# Tuning a minibinder against a Streptomyces hemopexin

The target is hemopexin from Streptomyces, possibly a single domain of it: MATELQESFYRRIDAVLRSRDEGNIAWFFKDSQYVRYNVPDGKLVLGPKSIEGNWADLPDSFHRGIDAVAPHASNRNKVYLFKDDQYVRYDLDADRADSGYPLPIKGNWSLFN

The starting design is a 75-residue minibinder: MSEKLRKILRAARNQAKDFSVLGARKVEITPDSDTSARVRLEINLNGRLVLVEFKVMYDPDGEPSPIQLKAEEIR

This is the structural model for those sequences.
């Protein structure tokens, strides 16, 4: 079992999301894969695994890679995933994308002008 | 400075502090507009230095949100 972060991840990680339930844990996304990484231990606790099949109900384009992520401001179980011109709200507890997604980024982010 | 930008910059500083568990340092926060800012910082992953960038902007509910854009090893 591999417990070390692969060389390719060090060179570039597409998105980093800190776990809000497990303060020592982060998700790293790269290409079509993700890992769960334990920061103080310096090792993987999960992956590399394919996004497809493990992040349920994402649109097909998101399976090929994630451009960015963001935590939800008030719900610790929700995160936003971004790909191209769209975003998805993902429920970490239900382990699936919320219904009604994807939505266009334009017109929904930075509305507070 | 507008109140919209003040909230953005506060969220940027808070997100940088949250990355302290990853050894964040050399934090640089740069406003992009009245409603957005960029944050760049360095983290240490197993002795390797990684530059992390995120953009803070308002989410669909009107709350400042830090969007992680990318991370790349430096040196």
């Amino acid at each position: 079992m591999a417990t070390e972060l692969q060389e390719s991840f060090y060179r570039r990680i597409d998105a980093v999301l800190r776990s809000r339930d497990e303060g020592n844990i982060a998700w790293f996304f790269k290409d079509s894969q993700y890992v769960r990484y334990n920061v103080p231990d310096g090792k993987l606790v999960l992956g590399p695994k394919s996004i497809e099949g493990n992040w349920a109900d994402l649109p097909d384009s998101f399976h090929r890679g994630i451009d960015a992520v963001a935590p939800h401001a008030s719900n610790r179980n929700k995160v936003y995933l971004f790909k191209d011109d769209q975003y998805v709200r993902y429920d970490l507890d239900a382990d699936r994308a919320d219904s009604g997604y994807p939505l266009p980024i334009k017109g929904n982010w930075s509305l507070f002008n | 400075m507008s109140e919209k930008l003040r909230k953005i910059l506060r969220a940027a500083r808070n997100q940088a502090k949250d990355f302290s568990v990853l050894g964040a340092r050399k934090v640089e926060i740069t406003p992009d507009s009245d409603t957005s800012a960029r944050v760049r910082l360095e983290i240490n992953l197993n002795g390797r230095l990684v530059l992390v960038e995120f953009k803070v902007m308002y989410d669909p509910d009107g709350e400042p949100s830090p969007i992680q854009l990318k991370a790349e090893e430096i040196r």

In the starting model, the binder's fourth strand runs along the target, making backbone hydrogen bonds to target Y10, R11, I13 and V69. To one side, the binder's first helix meets target V16, R18 and V39, while binder L45 and R48 reach target Y10. To the other, binder residues 57 to 67 cover a largely hydrophobic surface around target W109.

All structures and outcomes here are computed, and none has been measured. Each round makes replacements in the working design, the best binder so far, and is judged against it.

## Round 1: F19->L and Q68->R

According to the structural model, F19->L with Q68->R decreases binding. In the binder's helix, F19 rests against target V16 and R18, but leucine finds no steady partner. On the fourth strand, arginine gives up Q68's contacts with target A15 and V16 and its backbone bond to target V69, touching target A68 instead. Either loss could be responsible, and both replacements are dropped.

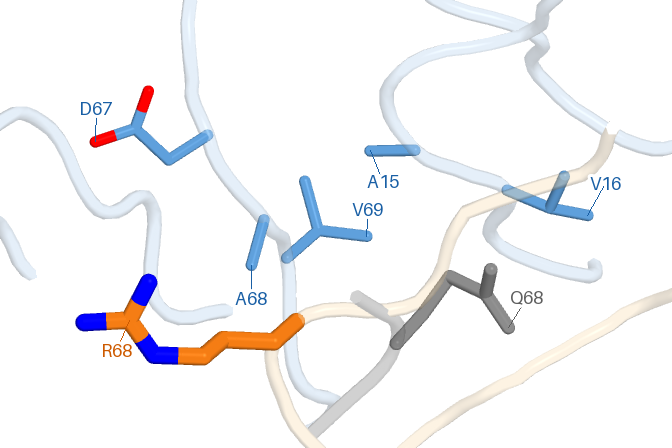
Q68->R near target A15, V16, A68 and V69, with the old side chain gray, the new one orange and target residues blue. Dashes in these pictures mark polar contacts in a single prediction; the text follows the consensus of the predictions, so the two can differ.

## Round 2: I67->Y and K70->I

The expected effect of I67->Y with K70->I is that binding gets neither stronger nor weaker. Binder I67 sits against target A70, F82 and W109. Tyrosine keeps F82 but trades the others for target A68 and F112, perhaps an even exchange. Binder position 70 contributes little contact with either side chain. Neither replacement is kept.

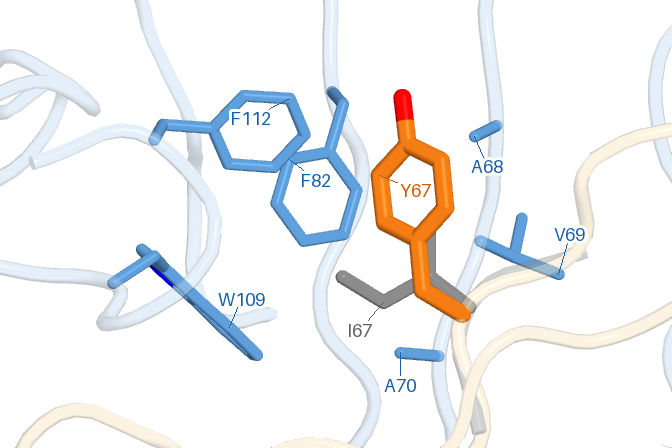
I67->Y among target A68, A70, F82, W109 and F112.

## Round 3: R48->K and P66->S

Together, R48->K and P66->S are predicted to disfavor binding. On the binder's third strand, lysine preserves R48's salt bridge to target E7 and its contact with target Y10. Serine, however, only grazes target P71, which binder P66 lies against. The proline is a plausible source of the loss, though the pair cannot be separated. Both are discarded.

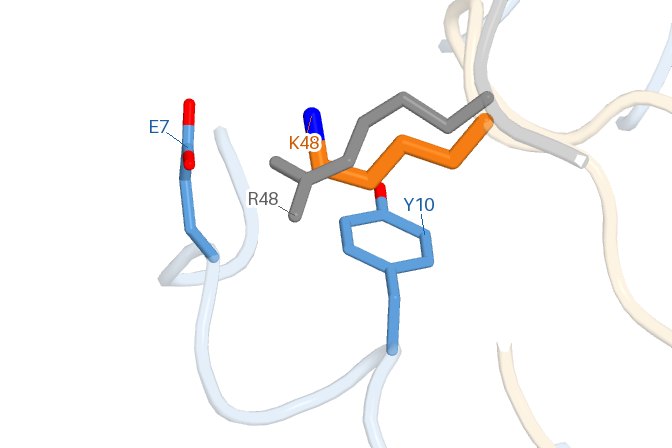
R48->K beside target E7 and Y10.

## Round 4: K4->R

Honestly, K4->R looks like a wash in the model. Near the start of the binder's helix, K4 touches target F112, while arginine makes no lasting contact. That peripheral interaction seems to matter little. Lysine stays.

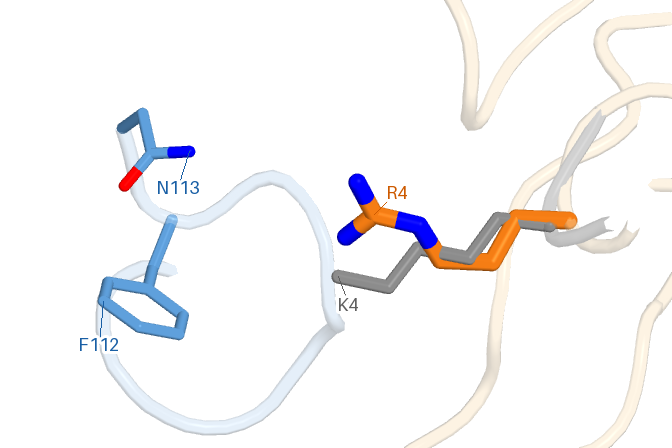
K4->R near target F112 and N113.

## Round 5: R48->K and Y58->S

If R48->K and Y58->S are engineered into this binder, the target is expected to find it a looser partner. Lysine again holds target E7 and Y10. Serine, at the end of the binder's third strand, loses Y58's contact with target F112 and its backbone bond to target S110. That could explain the result, but lysine appears in both this pair and round 3, so it remains a suspect. Neither is retained.

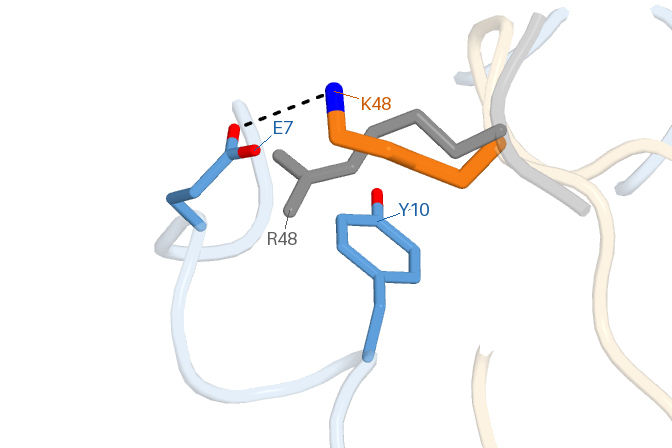
R48->K with target E7 and Y10.

## Round 6: R48->S

It seems that R48->S, placed in the working design, is strongly unfavorable to predicted binding. Short, neutral serine cannot form a salt bridge with target E7 and hardly reaches target Y10. Nearby, binder N46 also loses its hydrogen bond to target Y37. Both length and charge probably matter here, and arginine stays.

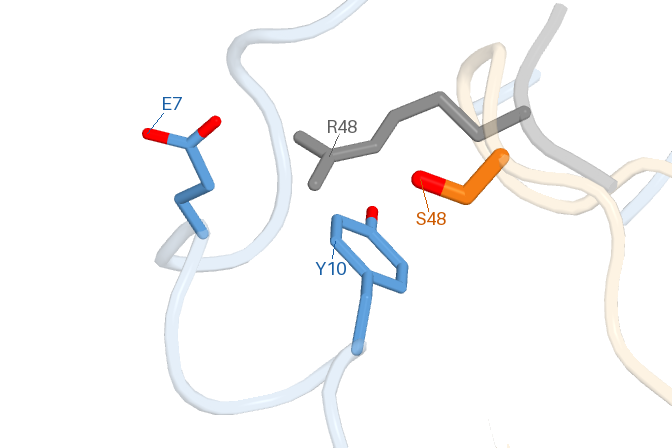
R48->S facing target E7 and Y10.

## Round 7: R48->Q

According to the structural model, R48->Q decreases binding. Glutamine is long enough to lie against target Y10 but has no charge to offer target E7. The setback is smaller than with serine, suggesting that covering the ring and pairing the charge each contribute. The working design keeps R48.

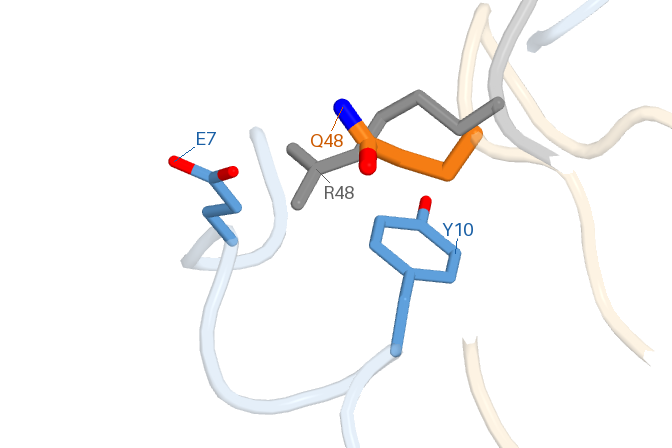
R48->Q next to target E7 and Y10.

## Round 8: L69->Y and A71->Y

The predicted effect of L69->Y with A71->Y is that binding gets weaker. Binder position 69 stays on the fringe of the interface. At binder position 71, tyrosine gains contact with target Y10 and I13 and a hydrogen bond to Y10's backbone, but alanine's backbone bond to I13 disappears. The added bulk may push the paired backbones apart. Both replacements are dropped.

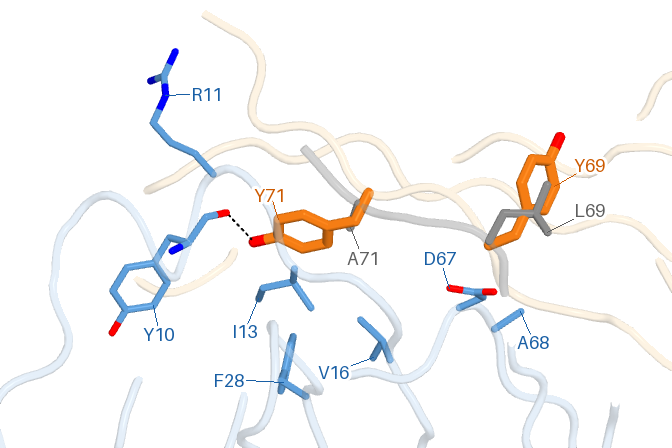
L69->Y and A71->Y near target Y10, I13, D67 and A68.

## Round 9: L22->A and E72->L

Combined, L22->A and E72->L strongly disfavor modelled binding. In the binder's helix, L22 spans target R18 and V39, whereas alanine reaches only V39. On the fourth strand, leucine still touches target R12 but removes a negative charge from beside that arginine. Lost packing, lost charge attraction or both may be responsible. Neither is kept.

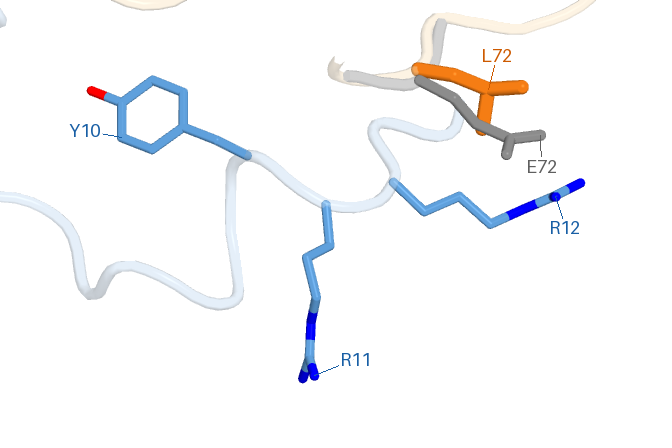
E72->L beside target Y10, R11 and R12.

## Round 10: I67->V and L69->I

The I67->V and L69->I mutant looks like an improvement in the model. Binder V67 meets the same target A70, F82 and W109 as isoleucine did, and binder I69 remains marginal, so these contacts do not explain the gain. Both new residues are beta-branched and suit a strand, though neither can be credited alone. Both join the working design.

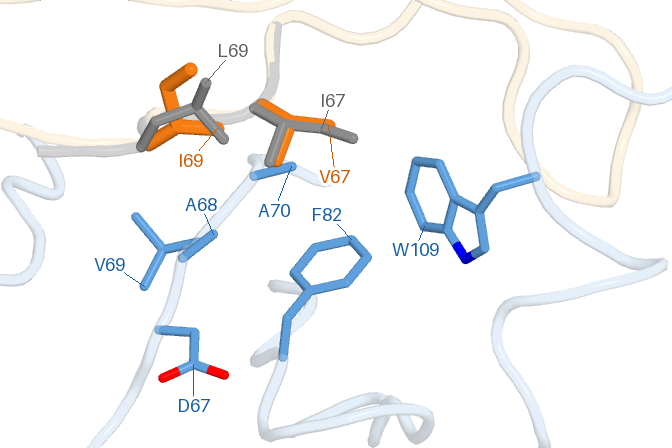
I67->V and L69->I near target A68, A70, F82 and W109.

## Round 11: P66->I

With P66->I engineered in, the target is predicted to find the binder a looser partner. Binder P66 fits against target P71, while isoleucine, like serine earlier, only brushes it. Since neither a polar nor a hydrophobic substitute holds that contact, proline's shape and rigidity probably matter. P66 stays.

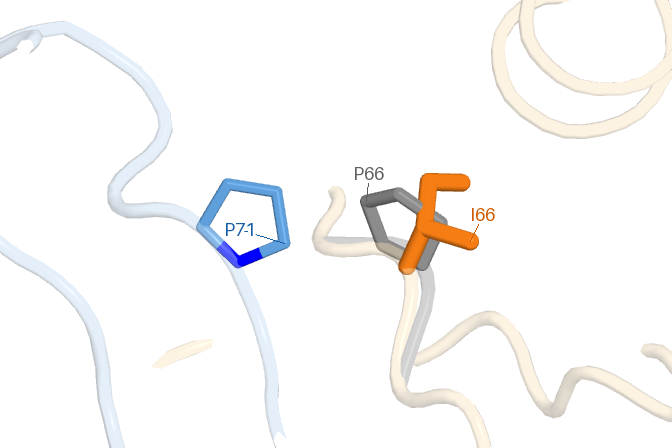
P66->I opposite target P71.

## Round 12: E73->D

It seems that E73->D is unfavorable to predicted binding. Binder E73, near the end of the fourth strand, forms backbone bonds with target Y10 and R11 despite lying near the like-charged target E7. Aspartate eases that proximity but loses the bond to R11. Strand pairing may outweigh the repulsion, and glutamate is retained.

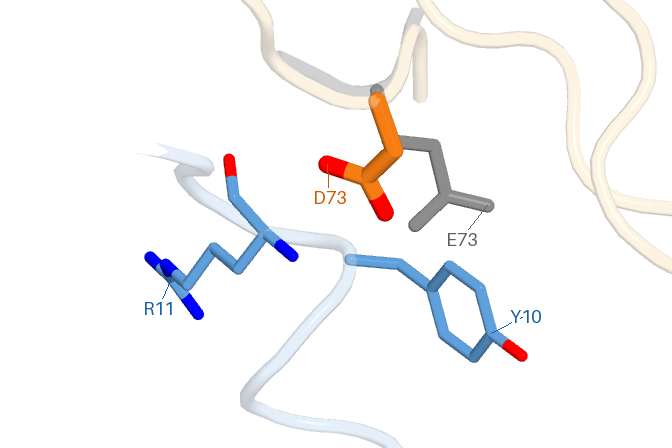
E73->D alongside target Y10 and R11.

## Round 13: Q68->V

According to the structural model, Q68->V decreases binding. In the working design, binder Q68 touches target A15 and V16 and hydrogen-bonds to V16's backbone. Valine keeps the backbone pairing with target V69 and still touches V16, but loses A15 and cannot make the side-chain hydrogen bond. Glutamine's reach and amide appear useful, and it stays.

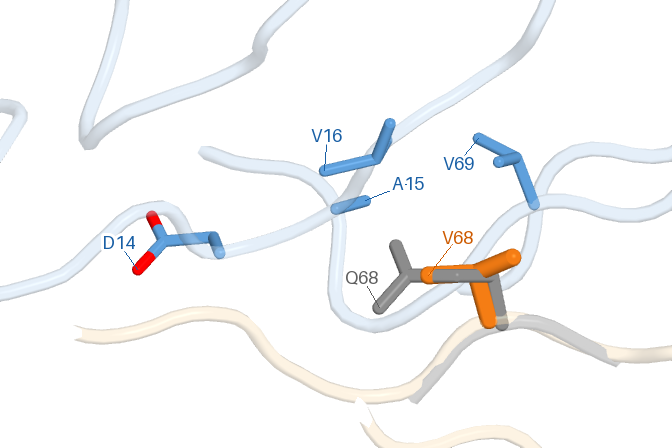
Q68->V near target A15, V16 and V69.

## Round 14: F19->Y

The expected effect of F19->Y is that binding gets stronger. Binder Y19 stays against target R18, loses contact with target V16 and shows no new hydrogen bond, so the contacts leave the gain unexplained. An aromatic ring may suit the arginine's flat charged group, consistent with leucine losing that contact in round 1. Y19 is carried forward.

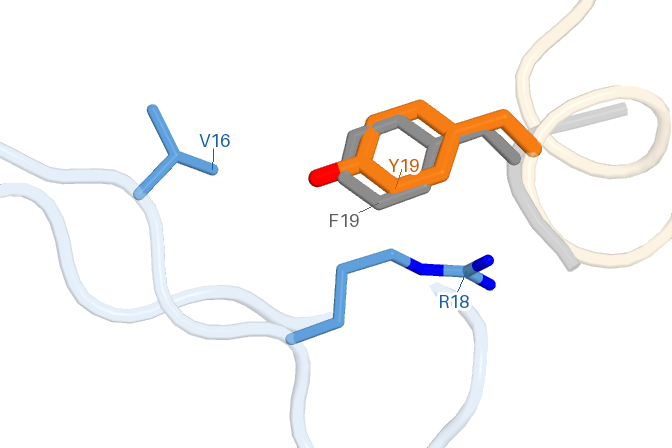
F19->Y beside target V16 and R18.

## Round 15: E63->R

E63->R, at the start of the binder's fourth strand, has a neutral predicted influence on binding. Arginine keeps the contact with target A73 and adds a hydrogen bond to target S74. Tolerance of a charge reversal suggests an exposed position, where water competes for such bonds. Glutamate remains.

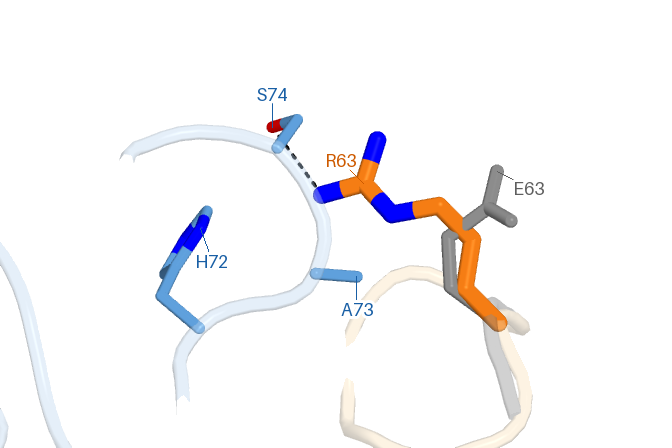
E63->R near target H72, A73 and S74.

## Round 16: D18->E

D18->E looks like a step forward in the model. Binder D18, in the helix, reaches target R18 only through a hydrogen bond involving backbone. Glutamate, one methylene longer, lies against that arginine and forms a salt bridge with it. Binder V21 also gains contact with target G23. The extra reach probably lets the charges meet, and E18 enters the working design.

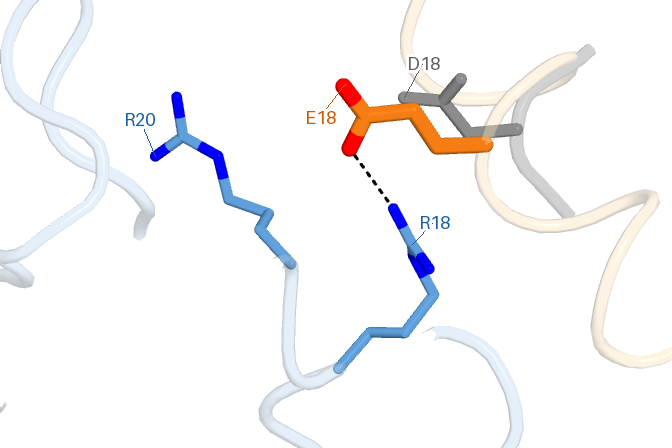
D18->E facing target R18 and R20.

## Round 17: V67->K and Q68->N

If V67->K and Q68->N are built in, the target is expected to find the binder a much looser partner. Asparagine preserves binder Q68's contacts. Lysine loses target A70 and W109, adds target A68 and brings a charge next to target F82. Tyrosine made a similar shift in round 2 without a net penalty, so charge on this hydrophobic surface is the likelier cause, though it is not tested alone. Both are discarded.

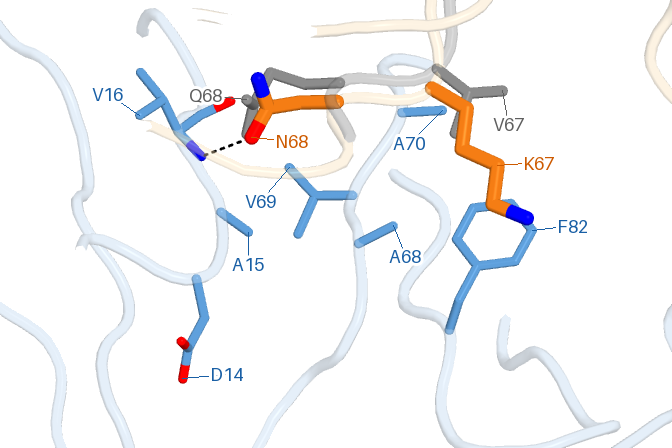
V67->K and Q68->N among target A15, V16, A68, A70 and F82.

## Round 18: A71->G

It seems that A71->G is strongly unfavorable to predicted binding. The backbone bond from binder position 71 to target I13 survives, so local contacts do not account for the drop, although contacts loosen at binder E18, V21 and N46. Glycine's flexibility may unsettle the strand. Alanine stays.

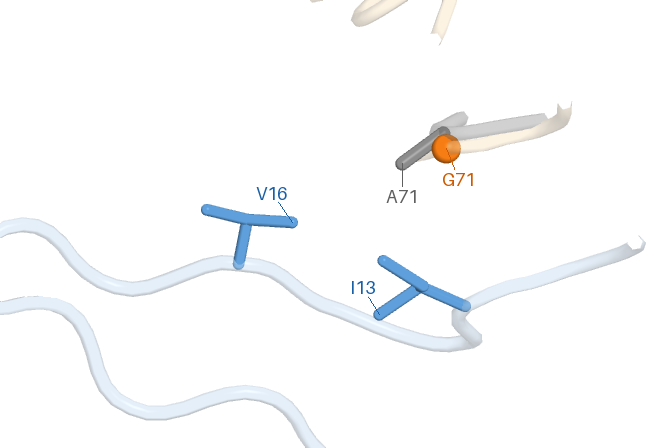
A71->G near target I13 and V16.

## Round 19: S65->V

According to the structural model, S65->V leaves binding about the same. On the binder's fourth strand, S65 hydrogen-bonds to the backbone of target P71 and touches target W109. Valine gives up the bond, keeps W109 and adds target A73, apparently a fair trade. Serine is retained.

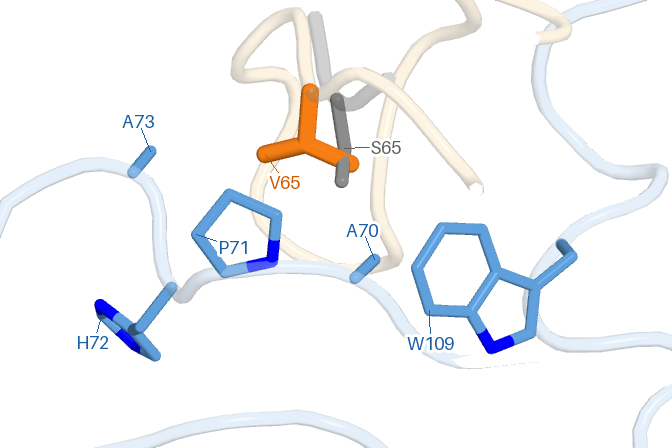
S65->V among target P71, A73 and W109.

## The final design

The best design carries D18->E, F19->Y, I67->V and L69->I: MSEKLRKILRAARNQAKEYSVLGARKVEITPDSDTSARVRLEINLNGRLVLVEFKVMYDPDGEPSPVQIKAEEIR

It is predicted to bind far better than the start, and its modelled interface is confident.

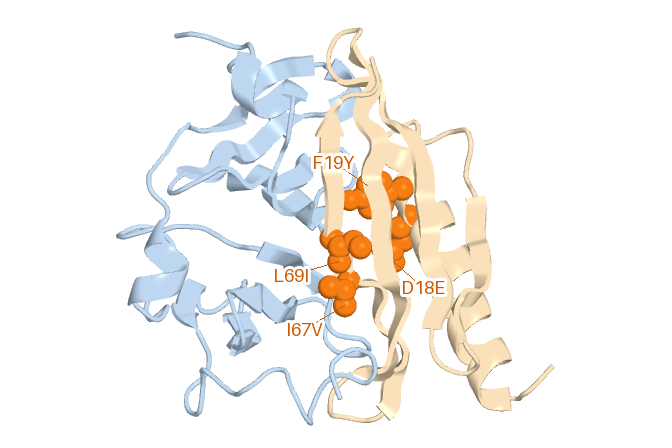
The final complex, with the target pale blue, the binder pale orange and the side chains that differ from the start as orange spheres.

## What this target wants

The predictions favor a binder strand that keeps its backbone pairing with target Y10, R11, I13 and V69. Along it, they prefer proline at 66, glutamine at 68, alanine at 71 and glutamate at 73. An uncharged, hydrophobic side chain suits binder position 67 against target F82 and W109, with V67 and I69 the best combination tried.

Around target R18, they favor a long acidic side chain at binder position 18 and tyrosine at 19. Arginine at binder position 48 does best against target E7 and Y10. Binder L22, Y58 and E72 are worth keeping, though each was changed only in a pair. Binder L45, M57 and P60 supply hydrophobic contacts but remain untested, while positions 4, 63 and 65 tolerate the replacements tried.

The models argue against a short or neutral residue at binder position 48, glycine at 71 and any replacement that breaks the strand pairing. A charge at 67 and bulk at 71 are probably best avoided too.